# Mutational analysis of a minibinder against a DUF6129 protein

The target was a DUF6129 domain-containing protein from Gammaproteobacteria.

Target sequence: MLEEALLDNLAAQAAQAPLDDARLAELRLAFPGLSLTLCSDNDVPPKLQPVRGGEGFSLYLVDAREHCASLTNDAQNASGVVLALHDDD

Starting binder sequence: SERTREVRIGPDPVVKIIERPDGITILIRDDKNDKLFLIKAKPGYTVTLNIRITKDGELEIEAKEKLN

In silico complex, binder last:
Amino acid sequence: MLEEALLDNLAAQAAQAPLDDARLAELRLAFPGLSLTLCSDNDVPPKLQPVRGGEGFSLYLVDAREHCASLTNDAQNASGVVLALHDDD
Amino acid sequence: SERTREVRIGPDPVVKIIERPDGITILIRDDKNDKLFLIKAKPGYTVTLNIRITKDGELEIEAKEKLN
Repeated sequence: MLEEALLDNLAAQAAQAPLDDARLAELRLAFPGLSLTLCSDNDVPPKLQPVRGGEGFSLYLVDAREHCASLTNDAQNASGVVLALHDDD
Repeated sequence: SERTREVRIGPDPVVKIIERPDGITILIRDDKNDKLFLIKAKPGYTVTLNIRITKDGELEIEAKEKLN
């Protein structure tokens, strides 16, 4: 279960600096126990809607209850987050 | 540093493998069913994927992680 306040805080912190590998490591330390994954928004099926976003990124939830984790919109059963970077050169 | 590879399995599903210092992330994008699956492996582990496309066109994915 991921609470709305946690998602708001994560989105706010993710917006504070460019999301590179070093920043991801900092976010993992700030949100221990939360599975964080970084990818491109081009990796996400276009009909899936993010639950949060910021300048240059979208935030998706991950349900890891099955053998293979997947994106979900159900925060009650989510335990991870994908941060999908927008490809703006 | 990040290295990526992309593999197409069947007509629609796309597999992308992202290699990072903290391990491998495998993304399986299924646009037909609006699904994105994630498999992560730490360094030193082998991940075996069994991917089956059902008669209804859905993906069934089983991932097994084993320490090398």

All structures, and all gains, losses and neutral effects, were computed rather than measured.

## Round 1

Following L27Y/K35E/L36I/K40H, predicted binding fell sharply from the starting baseline, and no reliable complex emerged. Binder Leu27 had rested against target Cys39 and Asp43, binder Leu36 had shared a backbone hydrogen bond with target Leu71, and binder Lys40 had hydrogen-bonded to target Thr37. A bulky tyrosine or β-branched isoleucine may have disturbed this fit, but no mutation was isolated.

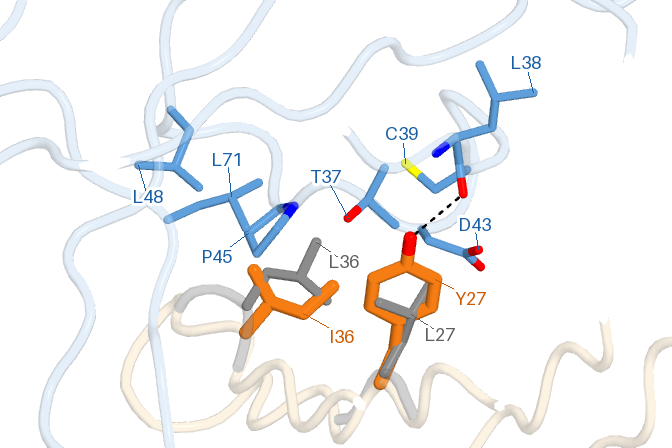
L36I/L27Y near target Cys39, Asp43, Pro45 and Leu71, with old side chains gray, new ones orange and target residues blue. The close-ups each come from a single predicted structure, whose polar contacts are dashed; the text follows the consensus of the predictions, so the two can differ.

## Round 2

I9V/F37Y/E58G/E60V, compared with the baseline, was predicted to enhance affinity and was carried forward. Only position 37 touched the target: binder Phe37 had met target Cys68 and Ser70, whereas the tyrosine kept just Ser70. Its hydroxyl may suit that polar neighbour, although the mutations outside the interface could also have contributed.

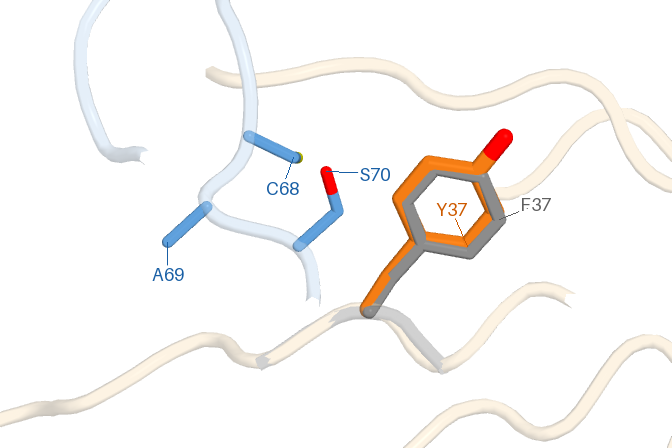
F37Y beside target Cys68, Ala69 and Ser70.

## Round 3

P13Q/L38I/I53V: a better predicted binder, and the new baseline. Binder Ile38 kept the leucine's backbone hydrogen bond to target Ala69, but traded packing against target Thr37 and Ala69 for Val62, Leu71 and Val82. These more hydrophobic partners plausibly suited an aliphatic side chain. The other mutated positions lay outside the interface, and their contribution was not separated.

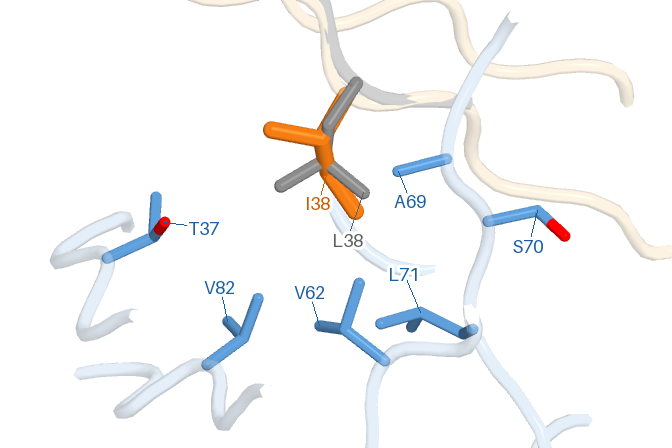
L38I among target Thr37, Val62, Ala69, Leu71 and Val82.

## Round 4

Following D12N/I24Q/K66E, modelled binding was essentially unaltered, and the baseline stayed. None of these binder positions consistently touched the target before or after, which may explain why the changes in charge and polarity were tolerated.

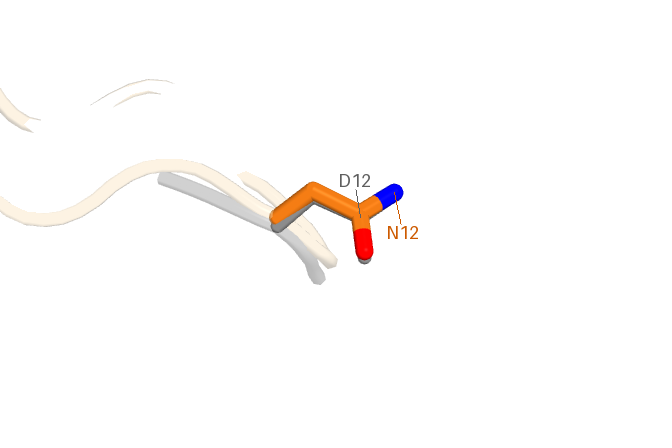
D12N, with no target residue near enough to show.

## Round 5

I24Q/K55E/K66E was predicted to roughly preserve the baseline's affinity and was not retained. Binder Lys55, in a loop, and Lys66, in the last strand, lay outside the interface, and their acidic replacements likewise found no target partner.

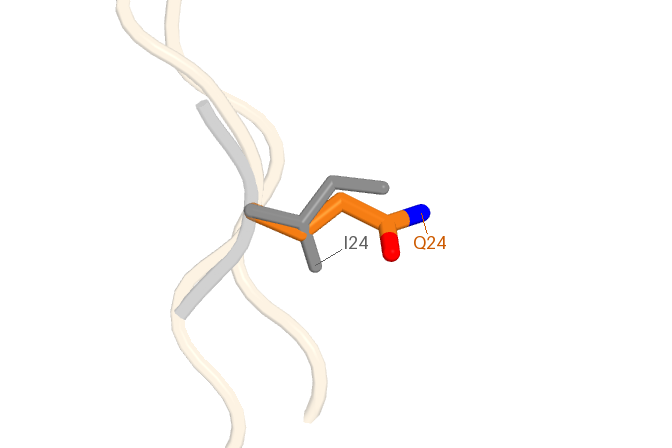
I24Q, with no target residue within drawing range.

## Round 6

I24Q/Y45A/K55E: no appreciable change in computed binding, and none to the baseline. Trimming binder Tyr45 removed a ring that had no lasting target contact. Elsewhere, binder Lys40 stopped packing against target Thr37 without evident cost.

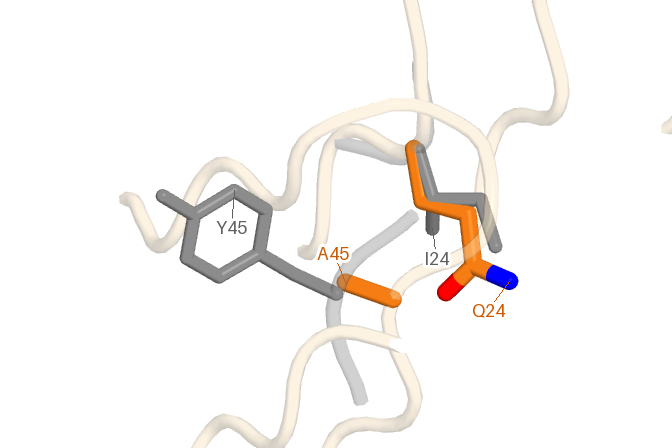
I24Q/Y45A, too far from target residues for any to appear.

## Round 7

Following E19F/I24Q/A41K, predicted binding was enhanced, and this variant became the baseline. None of the mutated residues engaged the target, so the effect was presumably indirect. Flanking position 19, binder Ile18 and Arg20 gained packing against target Asp43 and Cys39, respectively, while binder Lys16 lost its salt bridge to that aspartate. The earlier neutral sets containing I24Q pointed toward E19F or A41K, without distinguishing them.

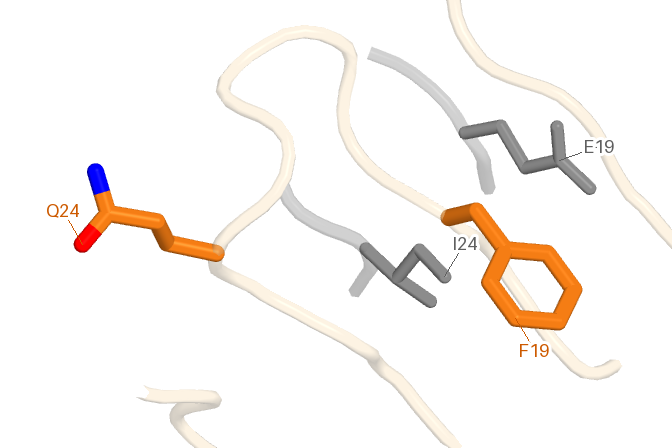
E19F/I24Q, with the old binder overlaid on the new pose and no target residue close enough to draw.

## Round 8

R5E/K16N/L59I, compared with the baseline, was predicted to reduce affinity greatly and was discarded. None of the replaced residues had held a persistent target contact. Binder Glu5, Val7 and Tyr37 now met target Cys68 in place of binder Ile61, and binder Ala63 lost its backbone hydrogen bond to target His67. This suggested a shifted pose, but did not clearly explain so large a loss.

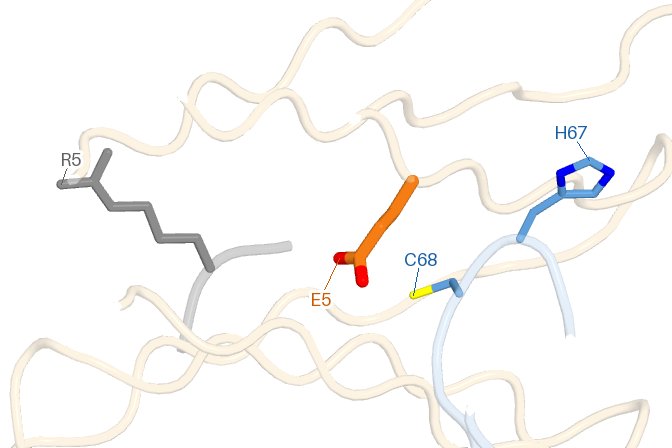
R5E near target His67 and Cys68, with the old binder overlaid on the new pose.

## Round 9

K42S/Y45A/L59I: about the same predicted binding, so the baseline stood. The mutated positions remained outside the interface. The bond from binder Ala63 to target His67 disappeared again, suggesting that neither its loss nor L59I alone explained round 8.

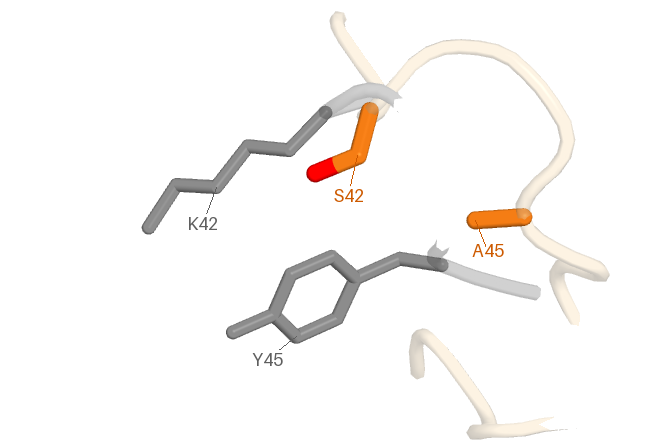
K42S/Y45A, with no target residue close enough to include.

## Round 10

Following P11D/R20D/I38L, computed binding was severely reduced, and the set was rejected. Binder Arg20 had lain against target Cys39 and formed a salt bridge with target Asp43. The aspartate did neither, and its negative charge was probably ill suited to this acidic patch. Binder Leu38 also lacked the isoleucine's contact with target Val82.

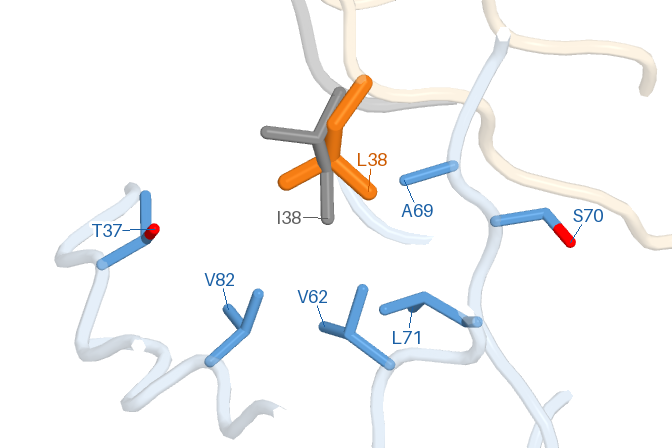
I38L among target Thr37, Val62, Ala69, Ser70, Leu71 and Val82.

## Round 11

E2K/R29H/D31I/L36Y was predicted to lower affinity far below the baseline, gave no dependable pose and was dropped. Binder Arg29 had hydrogen-bonded to the backbone of target Asn42, and binder Leu36 had nestled among target Val44, Pro45 and Leu71. Histidine may have been too short for the first role, and tyrosine too large for the second.

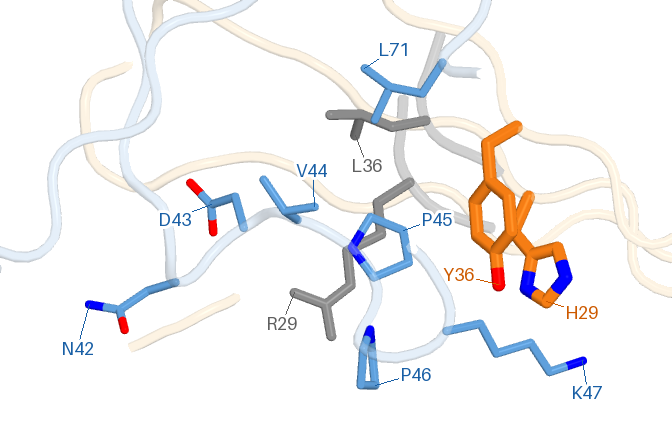
L36Y/R29H near target Asn42, Val44, Pro45 and Leu71.

## Round 12

E2K/Y37F/I38L: a worse predicted binder, which was not kept. Binder position 2 no longer placed a negative charge near target Asp43, and binder Phe37 regained target Cys68, but binder Leu38 again missed target Val82. Undoing the earlier mutations at 37 and 38 may have outweighed any electrostatic relief.

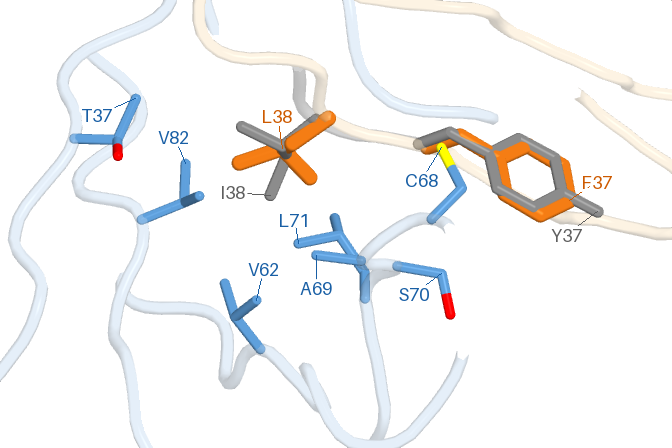
I38L/Y37F near target Val62, Cys68, Ser70 and Val82.

## Round 13

Following E2I/L27V/K35G, expected binding dropped steeply, and the variant, which could not be placed reliably, was set aside. Binder Leu27 had covered target Cys39 and Asp43, which the shorter valine might not reach. Binder Lys35 had only grazed the target, but a flexible glycine there could have loosened the binding strand.

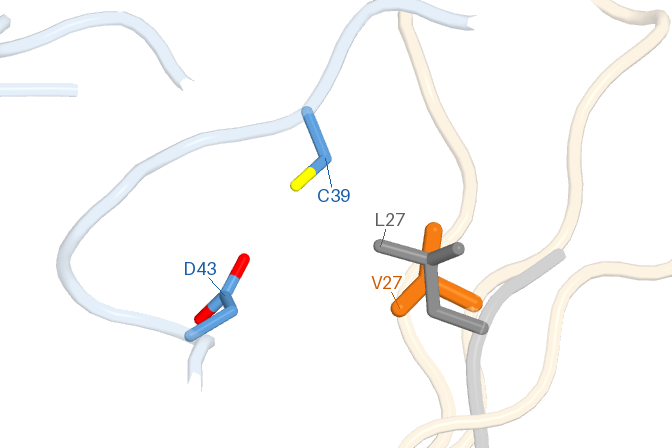
L27V beside target Cys39 and Asp43.

## Round 14

E2F/R20P/T25I/K40Y, compared with the baseline, was predicted to weaken affinity greatly and was rejected, with no credible complex to inspect. Proline removed the charge through which binder Arg20 had paired with target Asp43, and may have distorted the loop. Tyrosine replaced the flexible binder Lys40 beside target Thr37, where a ring might fit poorly.

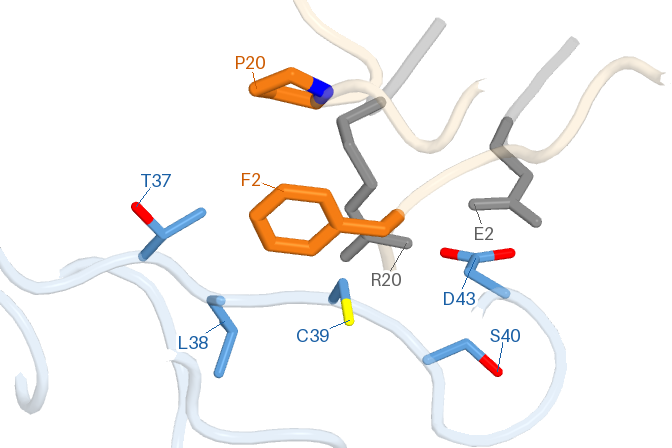
R20P/E2F near target Leu38, Cys39 and Asp43, with the variant overlaid on the earlier design's pose.

## Round 15

E2M/R20H/D34V/I39L: a much worse binder in the prediction, leaving the baseline unchanged. Binder His20 lacked the salt bridge to target Asp43, binder Val34 lost the aspartate's contact with the oppositely charged target Lys47, and binder Leu39 met target His67 instead of Cys68. Binder Lys16 and Arg29 formed new salt bridges to target Asp43, but these apparently could not offset the losses, which extended to packing by binder Leu27 and Leu36.

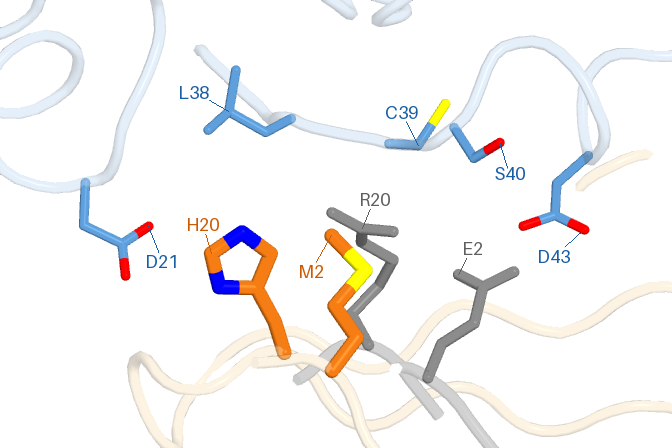
R20H/E2M near target Asp21, Leu38, Cys39 and Asp43.

## Round 16

Following R20A/I38L/K64V, modelled binding was largely unaltered, and the baseline was kept. Binder Ala20 merely brushed target Leu38, but binder Arg3 took over the salt bridge to target Asp43, and binder Pro21 the packing against target Cys39. This compensation may have made the original arginine dispensable. Binder Leu38 was tolerated here despite missing target Val82.

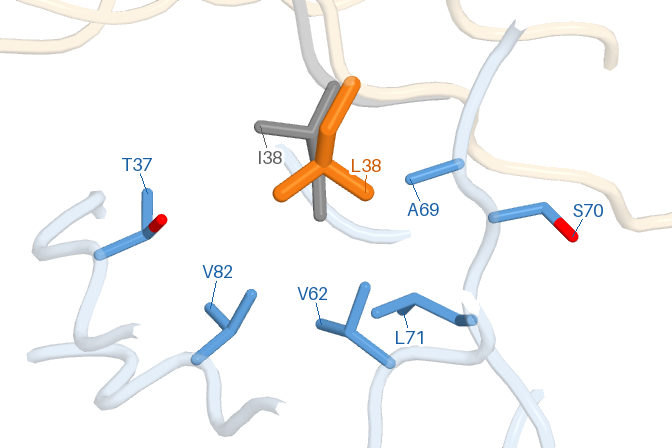
I38L near target Thr37, Val62, Ala69, Ser70 and Val82.

## Round 17

E2I/R20D/I38L/K40P was predicted to reduce affinity relative to the baseline and was not adopted. Binder Asp20 again had no partner, binder Leu38 reached neither target Val62 nor Val82, and binder Pro40 lost the lysine's hydrogen bond to target Thr37. Proline is generally unfavorable in strands, although its share of the loss was unresolved.

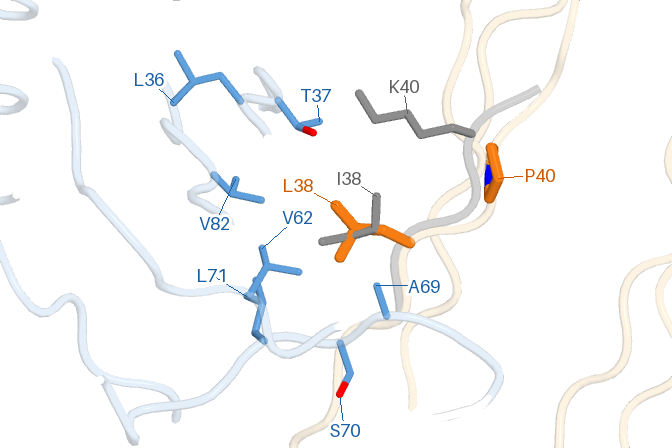
I38L/K40P near target Leu36, Thr37, Val62, Ala69 and Val82.

## What the predictions favored

The best design came from round 7 and was predicted to bind far better than the start, with a confidently modelled interface. It combined I9V/F37Y/E58G/E60V, P13Q/L38I/I53V and E19F/I24Q/A41K.

Final binder sequence: SERTREVRVGPDQVVKIIFRPDGQTILIRDDKNDKLYIIKKKPGYTVTLNIRVTKDGGLVIEAKEKLN

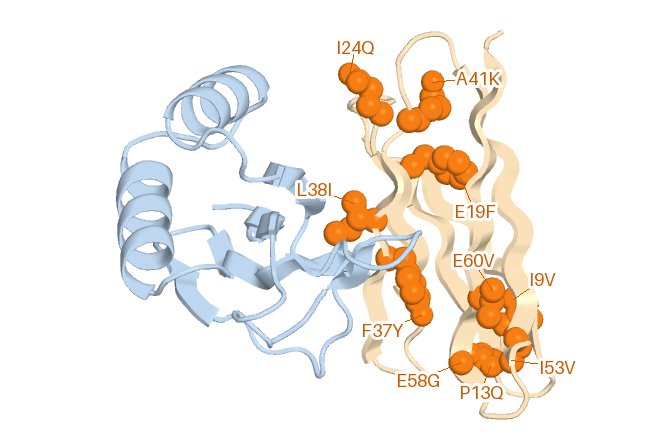
The final complex, with the target pale blue, the binder pale orange and side chains differing from the start as orange spheres.

The predictions favored a binder strand held by backbone hydrogen bonds from positions 36 and 38 to target Leu71 and Ala69. Its preferred side chains were leucine at 36, against target Val44, Pro45 and Leu71; tyrosine at 37, against target Ser70; and isoleucines at 38, against target Val62 and Val82, and 39, against target Cys68. Charged residues flanked this core, with binder Asp34 beside target Lys47 and binder Lys40 hydrogen-bonding to target Thr37.

Around target Cys39, Asn42 and Asp43, the favored binder supplied aliphatic packing from Leu27, a long hydrogen-bond donor in Arg29, and a positive charge from Arg20 or a substitute arginine. Sets that reshaped binder Leu27 or Leu36, placed aspartate, histidine or proline at 20, or replaced Lys40 were all predicted to bind worse. Such mutations appeared best avoided, although none was tested alone.